Interviewer: The target is GrlR, a negative regulator of type III secretion from Nitrobacteraceae, possibly just one domain of it: MLQNGLYSIAFNAGLGGSGGAGVVVLCDGVLLGGDSSLLYKGAYSQRDGKFEATVRTSRHANEIPSLFGLDEATLSFAGTIIRGDARGFGASPQVPDIRLEVHLKFRAPI

The starting binder is this nanobody, with both chains numbered sequentially: QVQLVESGGGLVQAGGSLRLSCAASGSISDVNIMGWYRQAPGKQRELVAAIGSLGGTNYADSVKGRFTLSRDNAKNTVYLQMNSLKPEDTAVYYCNVYSEDDYWGQGTQVTVSS

Predicted complex (target, then binder):
Amino acid sequence: MLQNGLYSIAFNAGLGGSGGAGVVVLCDGVLLGGDSSLLYKGAYSQRDGKFEATVRTSRHANEIPSLFGLDEATLSFAGTIIRGDARGFGASPQVPDIRLEVHLKFRAPI
Amino acid sequence: QVQLVESGGGLVQAGGSLRLSCAASGSISDVNIMGWYRQAPGKQRELVAAIGSLGGTNYADSVKGRFTLSRDNAKNTVYLQMNSLKPEDTAVYYCNVYSEDDYWGQGTQVTVSS
């Protein structure tokens, strides 16, 4: 079960793309976070050891290159909850060549 | 080993409807993203619609409100209902199952005439 709290995320873009890292707060179905170039805002749900999320990214740092080459994208994630952590996979209609693998690690309760 | 069987493509007049099906057989992860991509001649393949195992959907802006993706987890099958079809929807549509592995169907042609 994903507790309300602070998570670190690590992600890898599968088309020879580089990895990256960020942070998110999960709270009662709301997801907020970011990395060095993007804000994350979205929703998540969980059931039976699985999670899903829909996350809109938007640019907050104009001088830092975006991972996707776009100012905004909407990503869909599906994954497995493992002892309070999670591993998942994501894709986006705005970035069809990007296939993400993500890992969430619980860091702190709210 | 996973096999994807697509059906429902064809020729339709503008304003018409089609329903695509994709049945996945074999041993697949119970956590995956299933969906449809499309590719028109001379264009990049684009994600049309995706659905997770818990039923969450995501649509390309160009099809939102016209296309509906649904999933039957007992049959590992996804359905794409395509309404109000336009000539620009003409493409080969590919079923995809993405998880630890990435499986693709052979594609089915959808042609929308004016």

How does it sit?

Designer: All the structures and binding effects here are computer predictions, not laboratory measurements. The nanobody lies across a set of target strands and adjoining loops. In CDR1, D30 forms a salt bridge with the target's K50, while V31 and I33 rest around the target's A78. CDR2 makes backbone hydrogen bonds to the target's E52. In CDR3, Y98 lies against the target's F89, G90 and R99, and E100 and D102 pair with the target's R87 and R99, respectively. This design is the first template, the one that changes are made on and compared with.

Interviewer: The first round is Y98N, in CDR3. What happens?

Designer: It is a predicted loss, and the variant has no reliable placement. The tyrosine covers the target's F89, G90 and R99 and hydrogen-bonds to the backbone of its L100. A small amide probably cannot replace that broad ring.

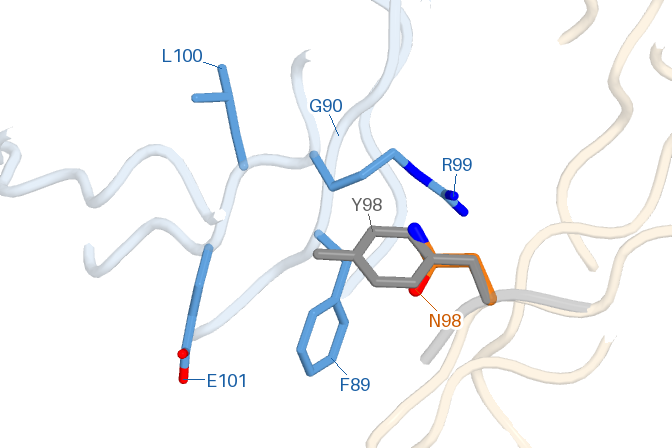
Y98N laid onto the template's pose near target F89, G90 and R99, with the old side chain gray, the new one orange and target residues blue. Only one of the repeated predictions is pictured each time, with dashes for its possible hydrogen bonds; the description keeps to bonds found in a majority of the models.

Interviewer: And L54N, in CDR2?

Designer: Predicted affinity is lower, with the binding position uncertain. The leucine nestles among the target's R47, K50, F51 and E52. Although three of those are charged, their side chains have hydrocarbon stems, which may suit leucine better than polar asparagine.

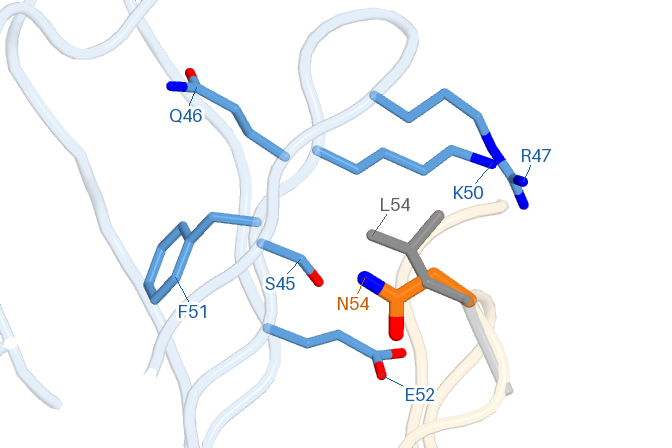
L54N laid onto the template's pose beside target R47, K50, F51 and E52.

Interviewer: What about G52N, in the same loop?

Designer: A predicted loss, with no trustworthy model of the complex. The binder's glycine only grazes the target's E52. There may be little room for a side chain here, though the contacts do not establish that.

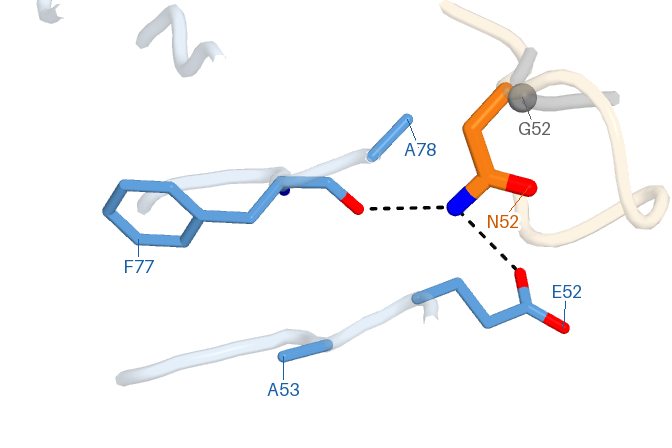
G52N with target E52, A53, F77 and A78.

Interviewer: How does Y98D/S99M do in CDR3?

Designer: Predicted affinity falls, and the docking is unresolved. The ring that covers the target's F89 and G90 gives way to a short acid, and a serine that brushes F89 becomes methionine. Losing the ring would fit the Y98N result, but the two effects cannot be separated.

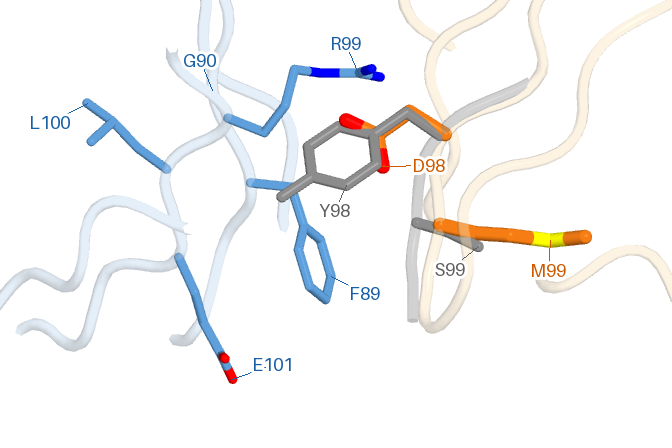
Y98D/S99M laid onto the template's pose near target F89, G90 and R99.

Interviewer: What does V31Q do in CDR1?

Designer: It gives a predicted loss and no dependable pose. Valine sits against the target's K50, A78 and G79, a largely nonpolar patch where glutamine is plausibly too long and too polar.

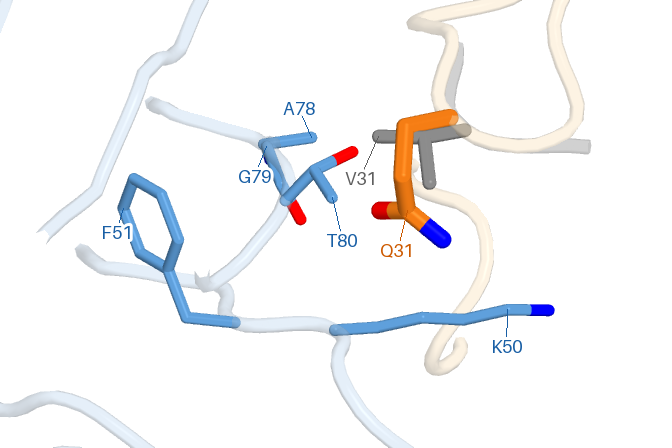
V31Q with target K50, A78 and G79.

Interviewer: D102R reverses a charge in CDR3. What is the result?

Designer: A large predicted gain, making this the new template. The aspartate's salt bridge with the target's R99 goes. Arginine instead lies against the target's P96 and hydrogen-bonds to its backbone, which suits a long side chain tipped with hydrogen-bond donors.

Other contacts shift too. The binder's I33 reaches the target's S76, N58 bonds to the backbone of target T74, and Y98 moves its hydrogen bond from target L100 to G90. The binder's N96 and E100 lose their links to target R99 and R87. The gain may therefore reflect a broader reseating.

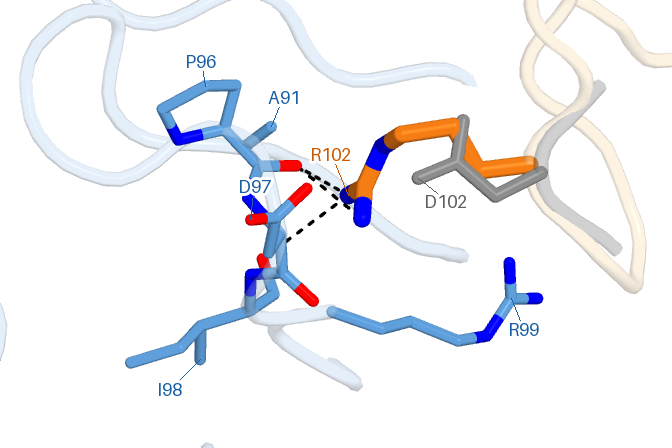
D102R, with the old binder laid onto the new pose, near target P96, D97 and R99.

Interviewer: Next is V31T/N58Y, spanning CDR1 and CDR2.

Designer: Predicted affinity is much lower, and the complex cannot be placed with confidence. Threonine puts a hydroxyl where valine meets the target's K50, A78, G79 and now F89. Tyrosine replaces a compact amide bonded to the target's T74 and S76. Either could be responsible.

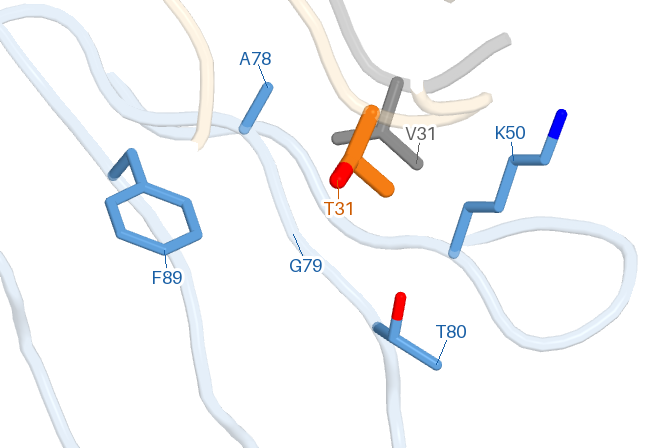
V31T with target K50, A78, G79 and F89.

Interviewer: And V31T/G55L, across the same two loops?

Designer: That brings a large predicted loss, again without a settled pose. Besides making position 31 more polar, it adds bulk at a glycine that skims the target's E52. Both pairs share V31T, which makes it a suspect, but it is never tested alone.

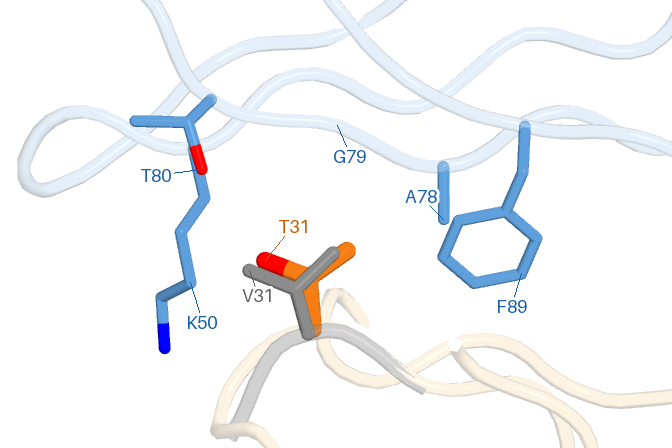
V31T laid onto the template's pose near target K50, A78, G79 and F89.

Interviewer: How about S53G/Y98H, in CDR2 and CDR3?

Designer: Predicted affinity is higher, and both changes join the template. Position 53 keeps its hydrogen bond to the target's E52, since that uses the backbone. Histidine retains a flat ring against the target's F89, G90 and R99, gives up tyrosine's contact with A91 and bond to G90, and hydrogen-bonds to R99. Neither change can be credited individually.

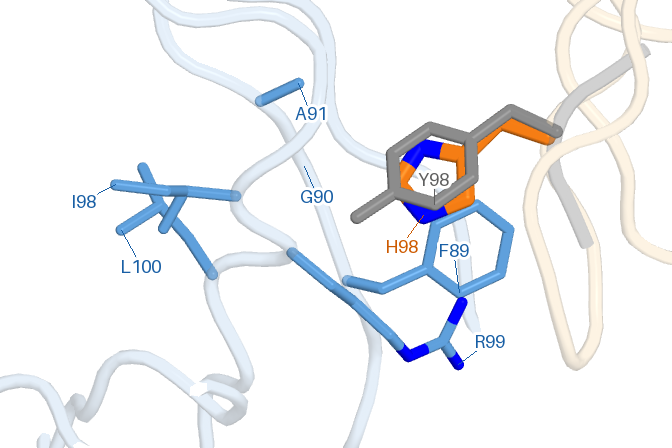
Y98H with target F89, G90, A91 and R99.

Interviewer: What comes of L54I, in CDR2?

Designer: A large predicted loss. Isoleucine keeps leucine's contacts with the target's Q46, R47, F51 and E52, and adds S45 and K50. Elsewhere, the binder's H98 loses its bond to target R99, while its R45 meets target P96 and its D61 pairs with target R56. The contacts do not readily explain the loss, but branching nearer the backbone may strain the loop's fit.

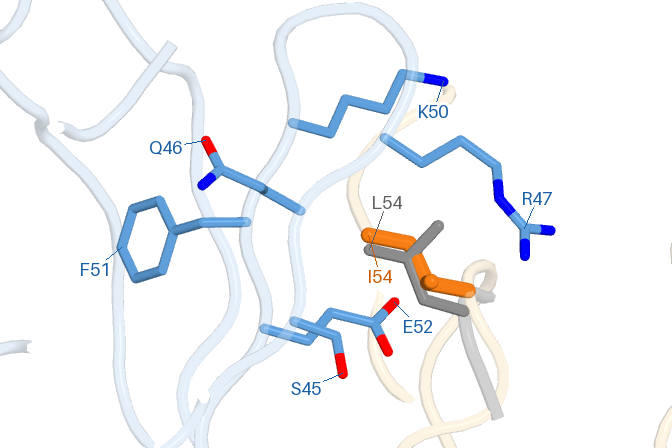
L54I with target S45, Q46, R47, K50, F51 and E52.

Interviewer: And G55R/E100Y, in CDR2 and CDR3?

Designer: Predicted affinity drops sharply, and no convincing pose emerges. The original residues have only glancing contact with the target, glycine at E52 and glutamate at R99. The bulkier replacements might disturb the loops, but this pair cannot show which matters.

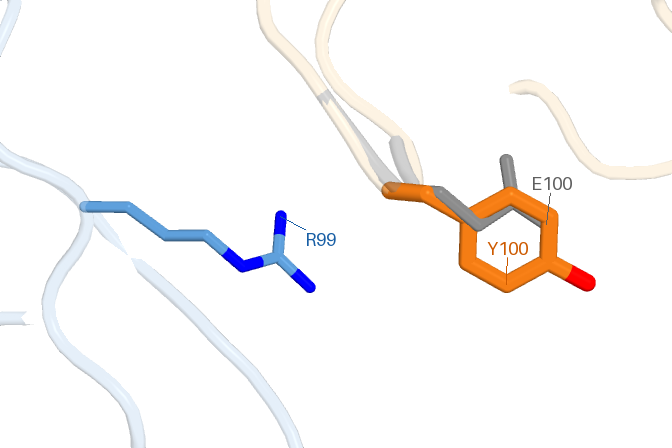
E100Y laid onto the template's pose near target R99.

Interviewer: Back in CDR3, what does H98F do?

Designer: It yields a predicted gain and becomes the template. Phenylalanine keeps the contacts with the target's F89, G90 and R99 and recovers A91, though it cannot make histidine's hydrogen bond. The binder also loses the salt bridge from D30 to target K50, and the contacts of R102 with target D97 and W104 with target P96. I infer that covering this patch with a nonpolar ring is worth more than the polar bond.

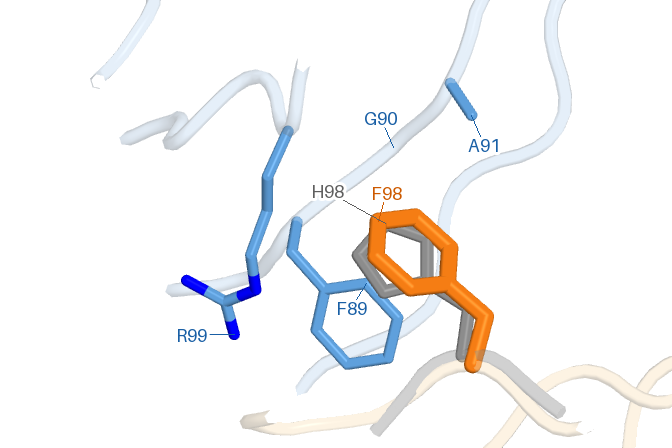
H98F with target F89, G90, A91 and R99.

Interviewer: What about its neighbor, with S99G?

Designer: The predicted loss is large. The binder's serine makes a backbone hydrogen bond to the target's R99, whereas glycine only brushes that residue and F89. The binder's G56 also loses its bond to target E52, I33 leaves target F89, and Y37 slides from target P96 to P93, although D61 gains a salt bridge with target R56. Glycine's flexibility may loosen CDR3 and shift the whole fit.

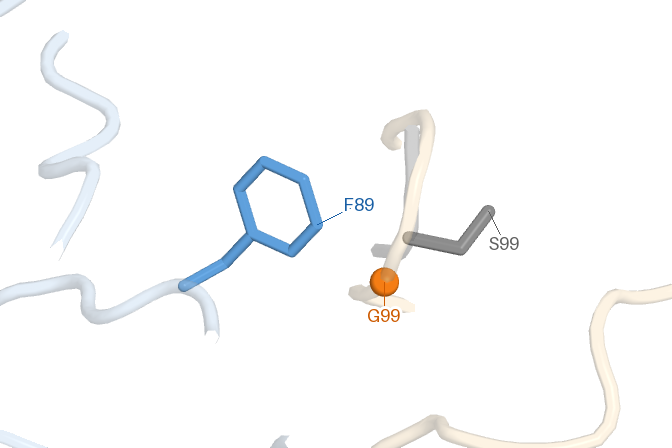
S99G beside target F89.

Interviewer: How does F98V/R102S fare in that loop?

Designer: Predicted affinity is lower. Valine still touches the target's F89 and R99 but no longer reaches G90 or A91. Serine hardly meets the target's P96 and lacks arginine's bond to it. Both shorter side chains give up contact, so either may contribute.

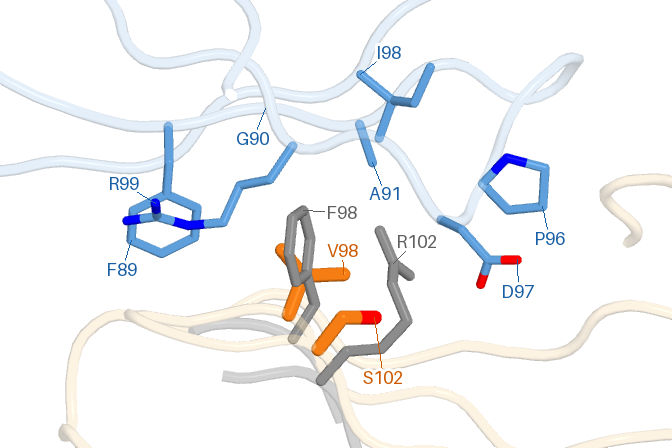
F98V/R102S with target F89, G90, A91, P96 and R99.

Interviewer: And N58A/E100D, in CDR2 and CDR3?

Designer: Together they produce a large predicted loss. Alanine cannot make asparagine's hydrogen bonds to the target's T74 backbone and S76, while position 100 remains at the fringe of target R99. The binder's D61 picks up target R56. The missing bonds are the more visible explanation, but E100D could matter too.

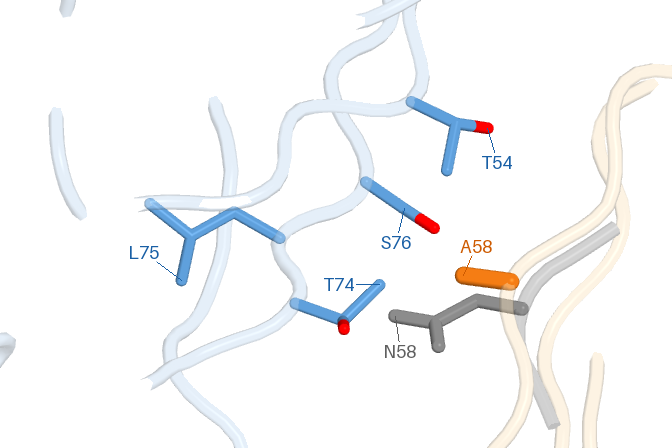
N58A with target T54, T74 and S76.

Interviewer: What happens with L54E/S99R, in those same loops?

Designer: Predicted affinity is far lower, and the binding geometry is left in doubt. An acid replaces the leucine that rests beside the target's F51 and acidic E52. An arginine replaces the serine bonded to the target's own R99. Like charges could repel at either site.

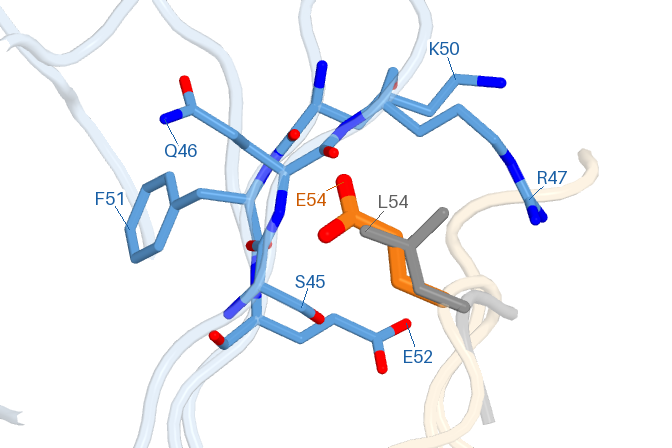
L54E laid onto the template's pose near target Q46, R47, F51 and E52.

Interviewer: What about R102K, in CDR3?

Designer: There is a large predicted loss. Lysine moves both the packing and the hydrogen bond from the target's P96 to D97, while the binder's W104 touches P96. Positive charge alone thus seems insufficient. Arginine's reach and flat guanidinium group may be what suit this target loop.

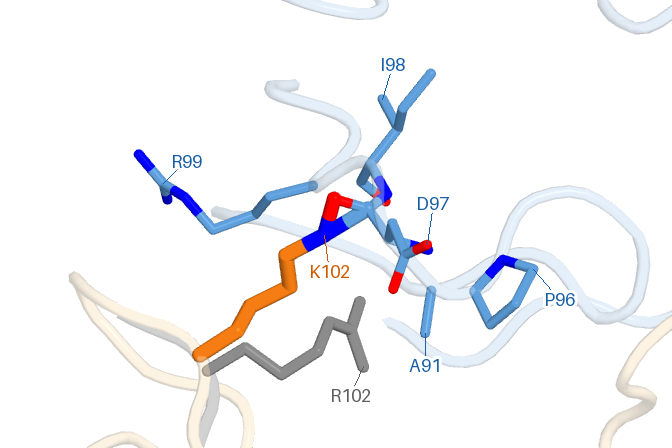
R102K with target P96, D97 and R99.

Interviewer: And E100Y by itself, in CDR3?

Designer: Predicted affinity is much lower. Where glutamate scarcely reaches the target's R99, tyrosine makes a backbone hydrogen bond to it and lies against target F89. The binder's S99, R102 and W104 also gain contacts, with target F89, D97 and P96 respectively. These additions do not explain the loss, and they show that touching more of the target need not improve a prediction.

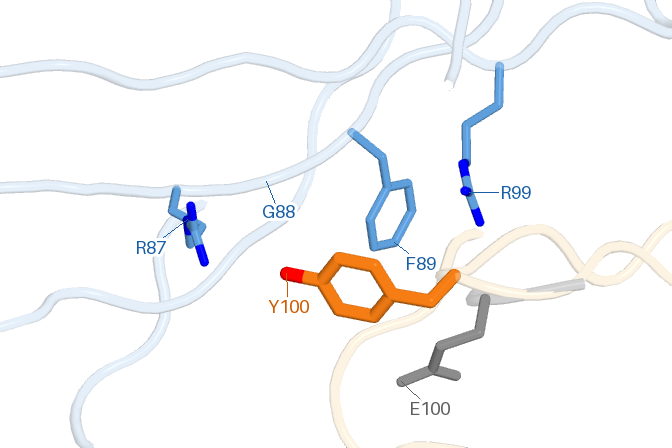
E100Y with target R87, F89 and R99.

Interviewer: Which design is best overall?

Designer: The template carrying S53G/Y98F/D102R, with a large predicted gain over the start and a confidently modelled interface: QVQLVESGGGLVQAGGSLRLSCAASGSISDVNIMGWYRQAPGKQRELVAAIGGLGGTNYADSVKGRFTLSRDNAKNTVYLQMNSLKPEDTAVYYCNVFSEDRYWGQGTQVTVSS

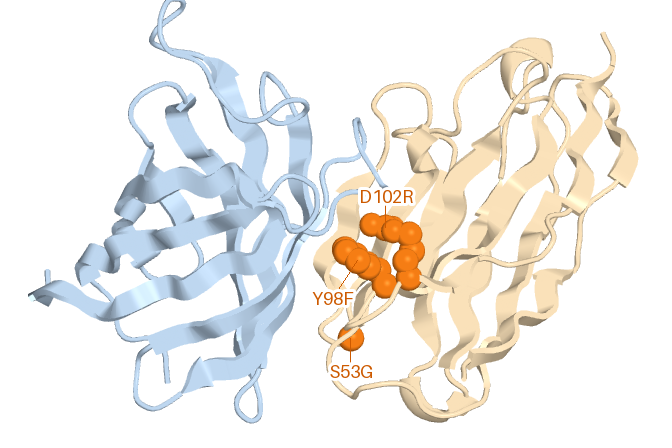
The final complex, with the target pale blue, the binder pale orange and the side chains that differ from the start as orange spheres.

Interviewer: So what does this target want from a binder?

Designer: In CDR3, the predictions favor a ring at 98 over the target's F89, G90, A91 and R99, with phenylalanine ahead of histidine. They favor arginine at 102 against the target's P96, serine over glycine at 99, and glutamate over tyrosine at 100.

In CDR2, the favored design bonds through its backbone, from G53, L54 and G56 to the target's E52 and from T57 to the target's T54. It keeps glycine at 52, leucine at 54, and an asparagine at 58 that bonds to the target's T74 and S76. In CDR1, compact nonpolar V31 and I33 cover the area around the target's A78 and F89, while framework Y37 and L47 rest on the target's P96 and P93.

The predictions argue against small side chains at 98, polar ones at 31 or 54, and added bulk at the CDR2 glycines 52 and 55, though some of that evidence comes from paired changes. They also disfavor the seemingly mild L54I and R102K, which suggests that side-chain shape matters here beyond charge or hydrophobicity.